# Fitting a Helical Minibinder to a Cupin Barrel

A binder that lies against a β-barrel has to cover nonpolar side chains while accommodating the polar and charged groups scattered among them. Burying the former is favorable, but stripping water from the latter carries a cost unless they find new partners. This problem was posed by a Cupin 2 conserved barrel domain-containing protein from Bacillales, the target for a 68-residue minibinder. All structures and outcomes described here were computed, and no affinity was measured.

Target sequence: MSYNPRKISVEEAQSSGIDVNFELMNNGEKRYRLVSTDGSSYCRTVGSKIGAWQNSHYHKEVSEFYVVQSGWIVYAEICLNGDVDLRFLQEGESVTVNPFVHHNIFMSSNSITHTIKYGGGGPKIDWFPSEDLDNFTKKLSENELLELGKIKN

Starting binder sequence: MSESAQEALSAAFGFSFPLDEFEEHLSPAAMDFIILALLDYVEESDDEEIRELAREAKAEVREEMRRR

Folding the sequences together gives this model.
Amino acid sequence: MSYNPRKISVEEAQSSGIDVNFELMNNGEKRYRLVSTDGSSYCRTVGSKIGAWQNSHYHKEVSEFYVVQSGWIVYAEICLNGDVDLRFLQEGESVTVNPFVHHNIFMSSNSITHTIKYGGGGPKIDWFPSEDLDNFTKKLSENELLELGKIKN
Amino acid sequence: MSESAQEALSAAFGFSFPLDEFEEHLSPAAMDFIILALLDYVEESDDEEIRELAREAKAEVREEMRRR
Repeated sequence: MSYNPRKISVEEAQSSGIDVNFELMNNGEKRYRLVSTDGSSYCRTVGSKIGAWQNSHYHKEVSEFYVVQSGWIVYAEICLNGDVDLRFLQEGESVTVNPFVHHNIFMSSNSITHTIKYGGGGPKIDWFPSEDLDNFTKKLSENELLELGKIKN
Repeated sequence: MSESAQEALSAAFGFSFPLDEFEEHLSPAAMDFIILALLDYVEESDDEEIRELAREAKAEVREEMRRR
């Protein structure tokens, strides 16, 4: 594994049904994943050098747990009333995303999060795009989001 | 599940880490490797006590894996 050299052996994980993957994402994020044959997964994400939104989506069966290791993020979701809720999360703060909740994450420059996906029905892809939330979130700059953090304090 | 892992993760993140919830939905192998991955990063903490907790927890998880 390229950015954390004391990692789990790929061979060891694969022999137990765990796929190990490292990926540089289109938005500049670096992701280290462990993907289980039971459909659950872990991802450590390092935010891009300039900060970026991920892609807005929802799951039909999967729950996601996010925790911030360093830096800050903004968690966005569509509420039942149709409004977008934005939550500023700092080191040690977390959120669990339930099925059907449309959400996105802005990761500040070089921030680090851990994500655990669980509760799904196996290896099937359970990822559905949320165009409306994506249009909303992708218009918000890092400076605008940082102002949210100042207001929350 | 390793009690040391619960302690190390909770100390590192400052809240009761929800390992029990994950355990209800993850295979034993998935749980083991996810805990090890989290502990690898906790071991990089600036706090020596937290680093030591992570090392001890990793050793316990590895021993449990060996016995399976």

In the starting model, binder Phe13, Phe15, Phe17 and Phe22 lay over a patch formed by target Phe65, Val67, His114 and Ile116. The binder's third helix ran past target Ile8, Ile18 and Tyr42, and its fourth approached the target's N-terminal segment. Each mutant was built on, and compared with, the best design so far, called the template.

## The polar edge of the third and fourth helices

In the Glu44Asn mutant, binding was predicted to be about as strong as in the template, at this stage the starting design. Binder Glu44, in the third helix, had only grazed target Lys7 and Arg44, and the shorter, neutral asparagine made no lasting contact. Although a carboxylate complements these basic residues, so loose an association apparently contributed little.

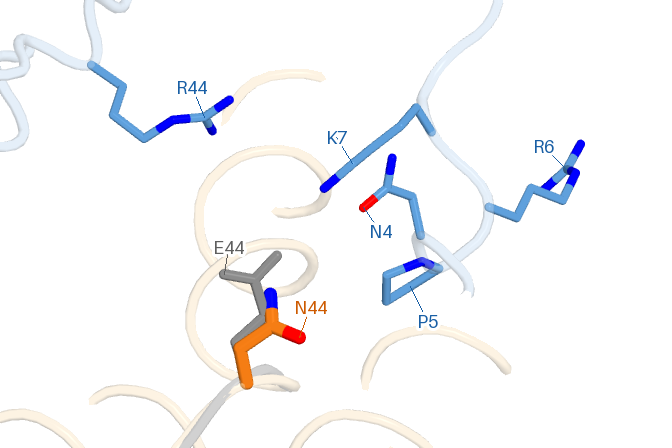
Glu44Asn near target Lys7 and Arg44, with the old side chain in gray, the new one in orange and target residues in blue. Throughout, dashed lines are the polar contacts of just the one model drawn; the description keeps to bonds found in a majority of the models.

The computed verdict on the neighboring Glu43Ala was no appreciable change. Neither the binder's glutamate nor the alanine held a steady contact with the target, so trimming the side chain removed no evident interaction.

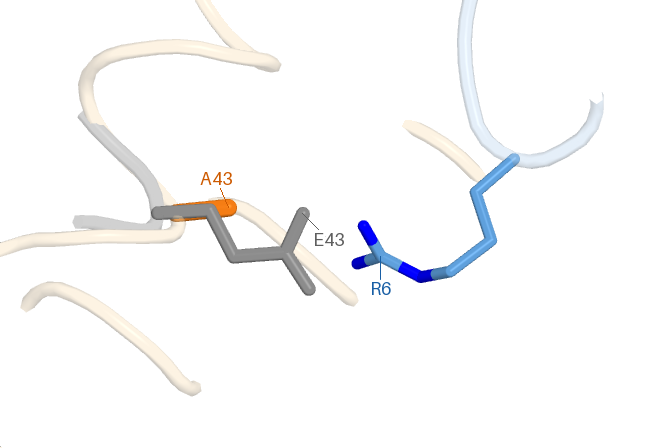
Glu43Ala, shown with target Arg6.

Arg62Gln was expected to leave the binder about as able to bind as before. Binder Arg62, in the fourth helix, had formed a salt bridge with target Glu12, whereas glutamine merely brushed target Pro5. Exposed ion pairs compete with water, which may explain why this one could be spared here. None of these mutations was retained.

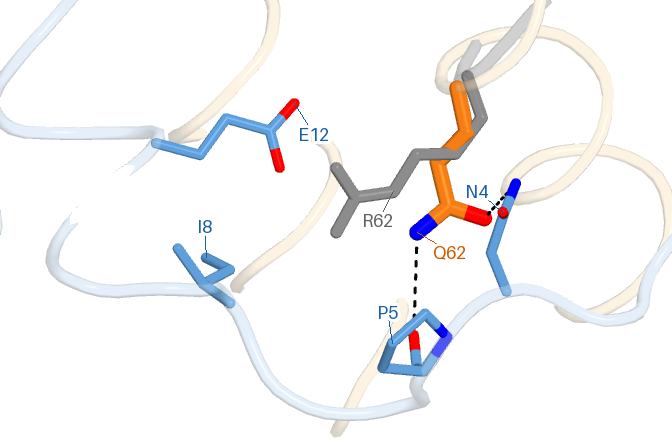
Arg62Gln beside target Pro5, Ile8 and Glu12.

## The aromatic contacts

The Phe33Tyr mutant was predicted to gain affinity, and it became the template. Binder Phe33, in the third helix, had rested against target Ile8, Glu12, Ala13, Ser16 and Ile18. Tyrosine kept the nonpolar partners, Ile8, Ala13 and Ile18, while elsewhere binder Ser27 settled against target Asp38 and binder Tyr41 against target Ile112. A ring with a hydroxyl tip plausibly suited a nonpolar patch with a polar rim. This model showed no hydrogen bond from the hydroxyl, however, so the source of the gain was uncertain.

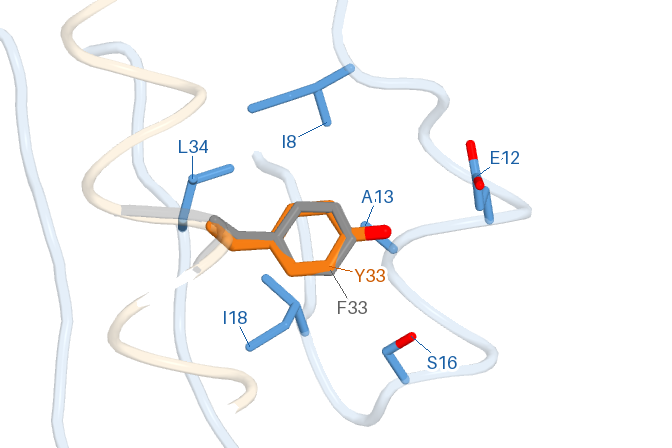
Phe33Tyr among target Ile8, Glu12, Ala13, Ser16, Ile18 and Leu34.

With Phe15His, modelled binding was about as strong as in the new template. Binder Phe15, in the loop after the first helix, had packed against target Val67 and Gly92. Histidine instead formed a hydrogen bond to the Gly92 backbone, and binder Phe13 also came to touch that glycine, although binder Tyr41 left target Ile112. The polar bond may have roughly repaid the lost packing, and phenylalanine was kept.

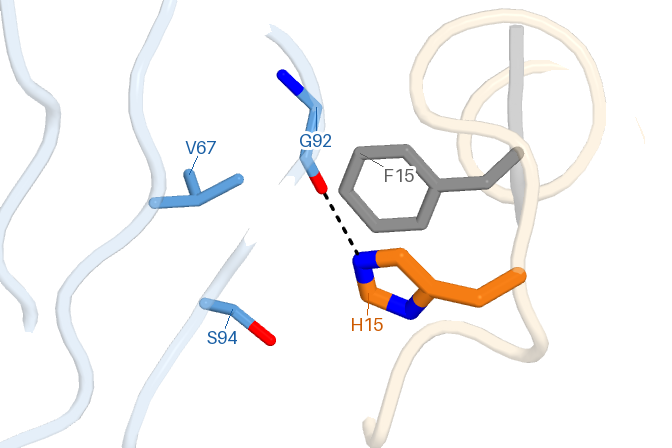
Phe15His near target Val67, Gly92 and Ser94.

## The flanks of the third helix

The prediction for Arg55Leu was essentially no change, and the template stood. In the binder's fourth helix, arginine had skimmed target Asn4 and Pro5, and leucine skimmed Tyr3 and Pro5 just as lightly. A new hydrogen bond from binder Lys58 to the backbone of target Arg6 brought no net benefit. The leucine probably buried too little surface to matter.

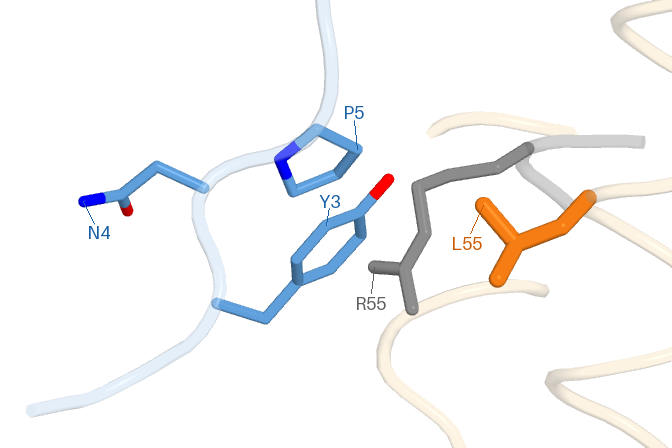
Arg55Leu beside target Tyr3, Asn4 and Pro5.

Ala30Val + Leu36Phe was expected to leave the binder far less able to bind, and was discarded. Both mutations lay in the third helix. Valine, like alanine, made only glancing contact with target Ile18, Ser36, Asp38 and Ser40. Phenylalanine extended the leucine's contact with target Ile8 to Arg6 and Lys7, and binder Tyr33 and Arg62 gained hydrogen bonds. Binder Ser27, however, lost its packing and hydrogen bonds to target Asp38. The added bulk may have shifted the helix, or the β-branched valine may have strained it, but neither mutation was tested alone.

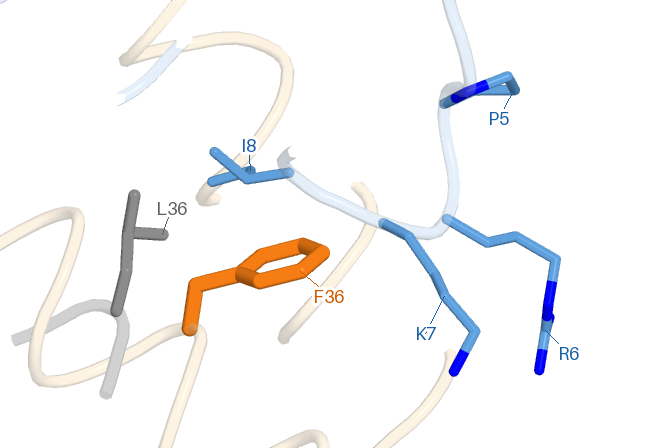
Leu36Phe, from the double mutant, against target Pro5, Arg6, Lys7 and Ile8.

Leu26Tyr + Ala29Gly was predicted to lose much affinity, and was also set aside. Binder Leu26, in the loop before the third helix, had scarcely reached the target. Tyrosine packed against target Ser40, Ile116 and Tyr118 and hydrogen-bonded to the backbones of target Ser41 and Lys117. At binder position 29, glycine lost alanine's faint contact with target Ser16, and binder Ser27 again loosened its hold on target Asp38. The ring may have displaced the loop, or glycine may have destabilized the helix. In either case, added contacts did not ensure a better interface.

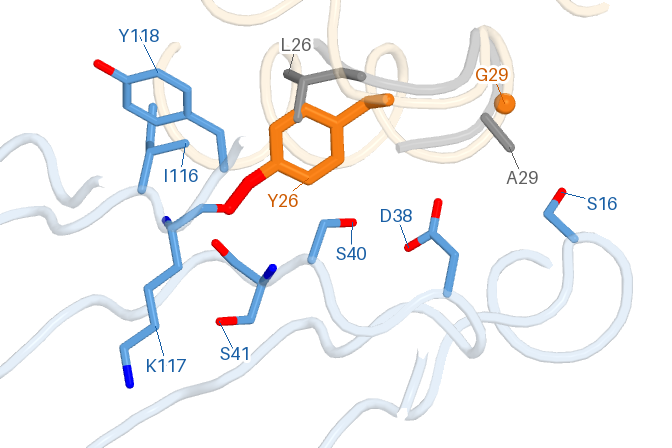
Leu26Tyr + Ala29Gly with target Ser16, Asp38, Ser40, Ser41, Ile116, Lys117 and Tyr118.

## The middle of the third helix

In the Asp40Lys mutant, computed binding was weaker than in the template, so aspartate stayed. Binder Asp40 had lain against target Lys7 and hydrogen-bonded to the backbone of target Ile8, whereas lysine found no stable partner. A short carboxylate can accept a bond from a backbone NH and complement a nearby positive charge. Lysine can do neither, which probably accounted for the loss.

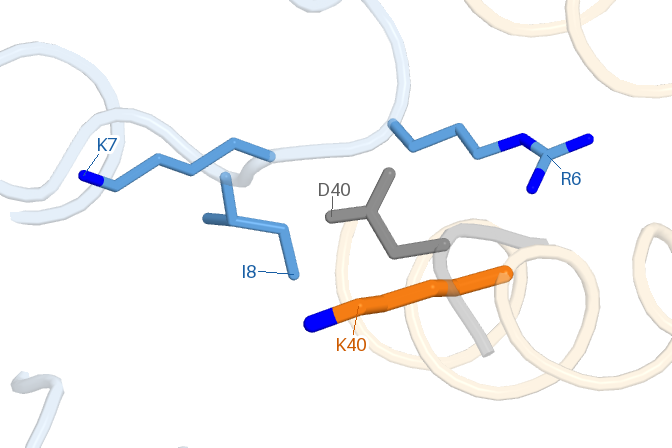
Asp40Lys opposite target Arg6, Lys7 and Ile8.

The predicted result of Leu38Trp was a loss, and leucine was retained. Binder Leu38 had nestled against target Tyr42 and His114. Tryptophan hydrogen-bonded to both but packed only against Tyr42. Meanwhile, binder Phe13 parted from target His114, binder Phe22 parted from target Tyr118, and binder Ser27 lost its backbone hydrogen bond to target Asp38. Despite some new packing by binder Phe15 and Pro18, the indole seemed too large to fit without disturbing its neighbors.

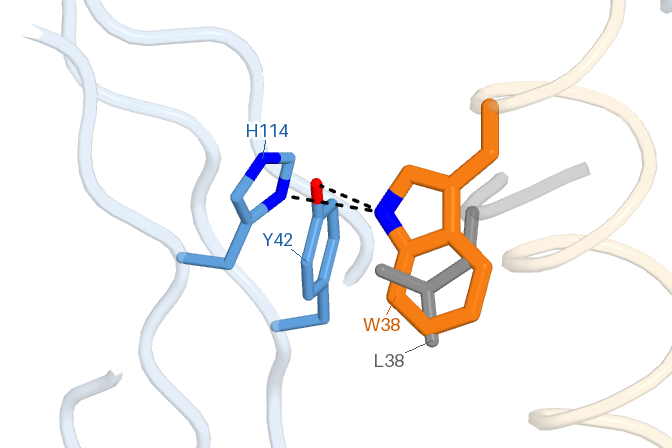
Leu38Trp next to target Tyr42 and His114.

Glu43Asp was expected to leave binding much as it was, and was not adopted. In this template, binder Glu43 brushed target Asn4 and Pro5, and the shorter aspartate brushed only Asn4. Together with the earlier alanine mutant, this suggested that the target asked little of this position.

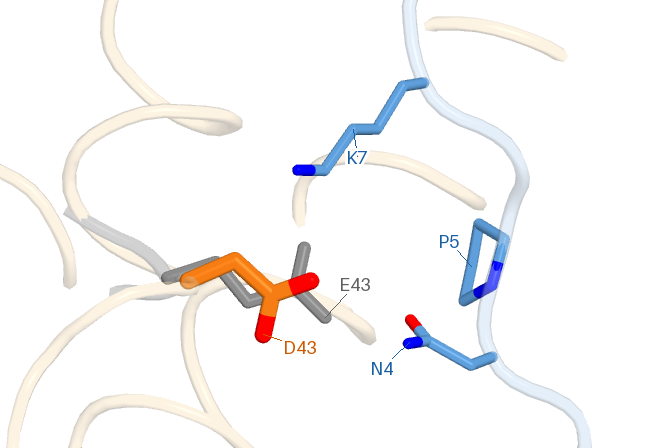
Glu43Asp near target Asn4, Pro5 and Lys7.

## The loop at target Asp38 and the arginine at target Glu12

Ser27His was predicted to lose a great deal of affinity, and was rejected. Binder Ser27, in the loop leading into the third helix, had fitted closely against target Asp38, hydrogen-bonding through both backbone and side chain. Histidine kept only a slight touch with target Ser36 and Asp38. The imidazole was probably too bulky for this close approach.

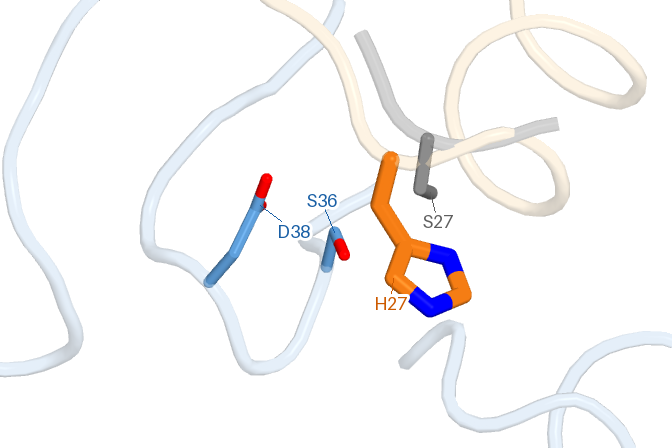
Ser27His facing target Ser36 and Asp38.

In Leu26Tyr + Arg62Glu, modelled binding was far weaker than in the template, which remained unchanged. Binder Tyr26 again packed against target Ser40, Ile116 and Tyr118 and bonded to the Lys117 backbone, and again binder Ser27 lost contacts with target Asp38. Glutamate at binder position 62 gave up the arginine's salt bridge to target Glu12 and its hydrogen bond to the target Arg6 backbone. Tyr26 had now appeared in two strongly disfavored mutants, which made it suspect, although the charge reversal could also have contributed.

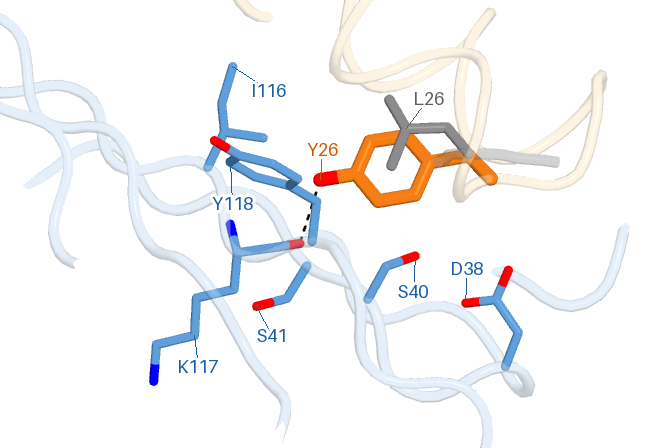
Leu26Tyr, from the double mutant, among target Asp38, Ser40, Ser41, Ile116, Lys117 and Tyr118.

The computed outcome of Arg62Leu was a loss, so arginine was kept. Leucine made no steady contact in place of the bonds to target Glu12 and the Arg6 backbone, although it removed a positive charge from beside Arg6. Since glutamine had been tolerated earlier, the salt bridge alone was an insufficient explanation. The site may prefer a polar side chain, or arginine may have mattered more in this template, where it also made the backbone bond.

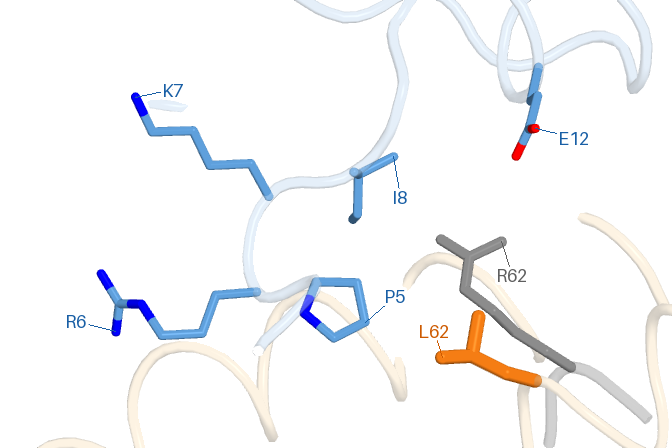
Arg62Leu near target Pro5, Arg6, Ile8 and Glu12.

Ser27Pro + Ala30Leu was expected to leave the binder better able to bind, and it became the template. Proline gave up the serine's hydrogen bonds but still packed against target Asp38. Leucine reached across the gap left by alanine to pack against target Ile18, Leu34, Ser36, Ser40 and Ser41. Binder Leu26 also gained contact with target Ile116, while binder Ile34 lost it.

Leucine, longer than valine and better suited to a helix, may have filled a hollow that valine could not, and proline may have stiffened the loop. Their contributions could not be separated. The pair did show that the hydrogen bonds to target Asp38 were dispensable in this setting.

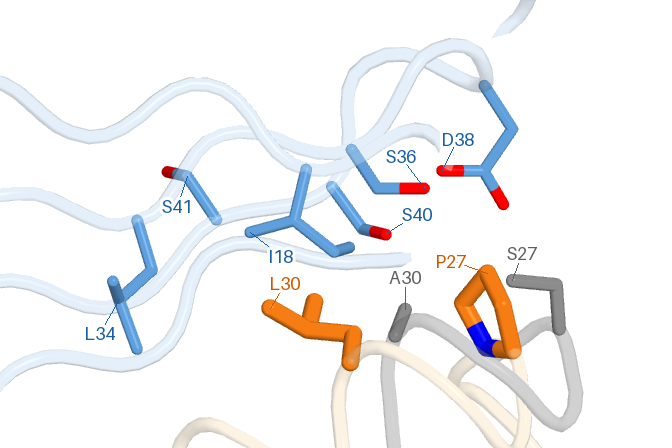
Ser27Pro + Ala30Leu against target Ile18, Leu34, Ser36, Asp38, Ser40 and Ser41.

## Glutamates of the fourth and second helices

The Glu56Gln mutant was predicted to keep roughly the template's affinity, and was not carried forward. Neither side chain at this position in the binder's fourth helix held any contact with the target, consistent with the charge being unimportant for binding.

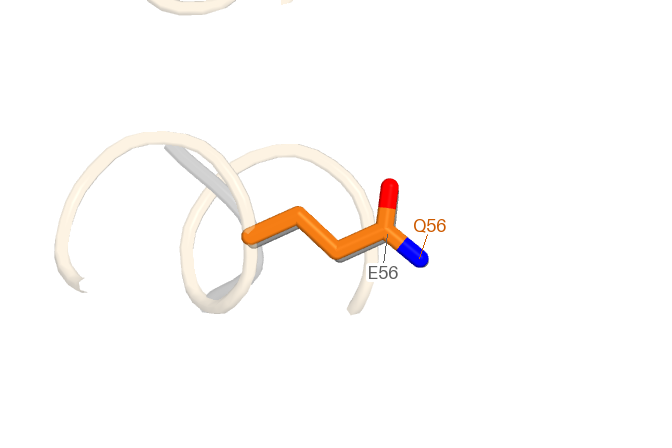
Glu56Gln, with no target residue close enough to be drawn.

With Glu21Val, computed binding was stronger than in the template, and the mutation was kept. Binder Glu21, in the second helix, had hydrogen-bonded to target Tyr118 in the starting design but by now had no steady partner. Valine packed against target Phe65, so replacing an idle charge with a nonpolar group probably extended the hydrophobic interface. Other contacts shifted too: binder Pro18 gained target Val67, binder Phe22 exchanged target Tyr118 for Tyr42, and binder Tyr33 hydrogen-bonded to target Glu12.

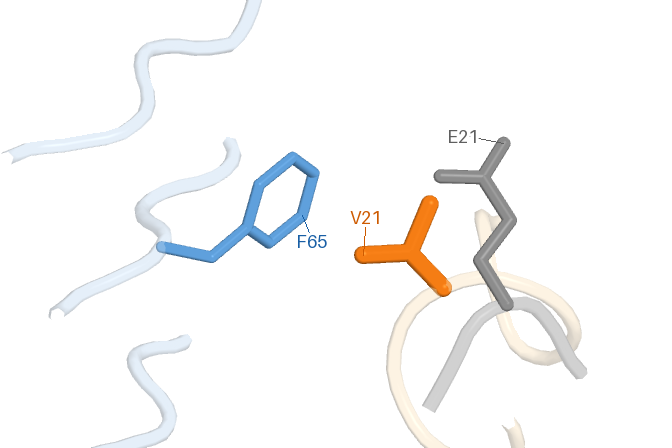
Glu21Val beside target Phe65.

## The interface as a whole

The best design carried Glu21Val + Ser27Pro + Ala30Leu + Phe33Tyr. It was predicted to bind far better than the starting design, and its interface was modelled with confidence.

Final binder sequence: MSESAQEALSAAFGFSFPLDVFEEHLPPALMDYIILALLDYVEESDDEEIRELAREAKAEVREEMRRR

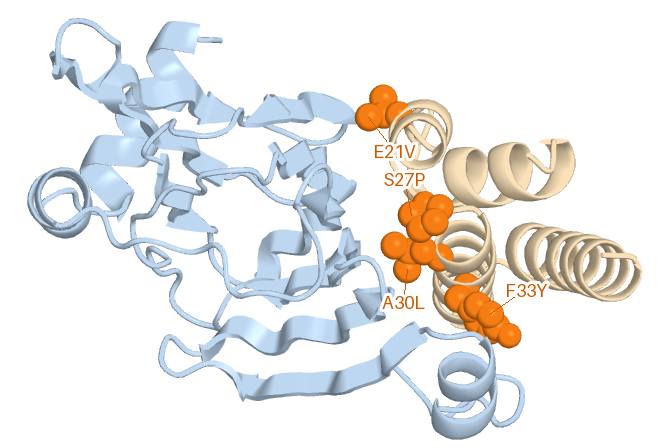
The whole final complex, with the target in pale blue, the binder in pale orange and side chains that differ from the start as orange spheres.

The predictions favored nonpolar coverage of two target surfaces. Binder Phe15, Phe17, Pro18, Val21 and Phe22 covered the patch around target Phe65 and Val67, with valine preferred to glutamate at position 21 and histidine tolerated at 15. Binder Leu30 and Tyr33 covered the region around target Ile18, where the tyrosine combined ring packing with hydrogen bonds to target Glu12 and Ser16 in the final model. Leu30 was favored together with Pro27, a compact residue against target Asp38.

Among the binder's polar residues, the models preferred aspartate at position 40, facing target Lys7 and the Ile8 backbone, and arginine or possibly another polar residue at 62. Positions 43, 44, 55 and 56 were indifferent to the substitutions tried.

The predictions argued against lysine at binder position 40, leucine at 62, histidine at 27 and tryptophan at 38. Tyr26 and the Val30 + Phe36 pair also called for caution, although they were seen only in double mutants. Overall, the models favored side chains sized to the available space over bulky ones that made new contacts at the expense of their neighbors.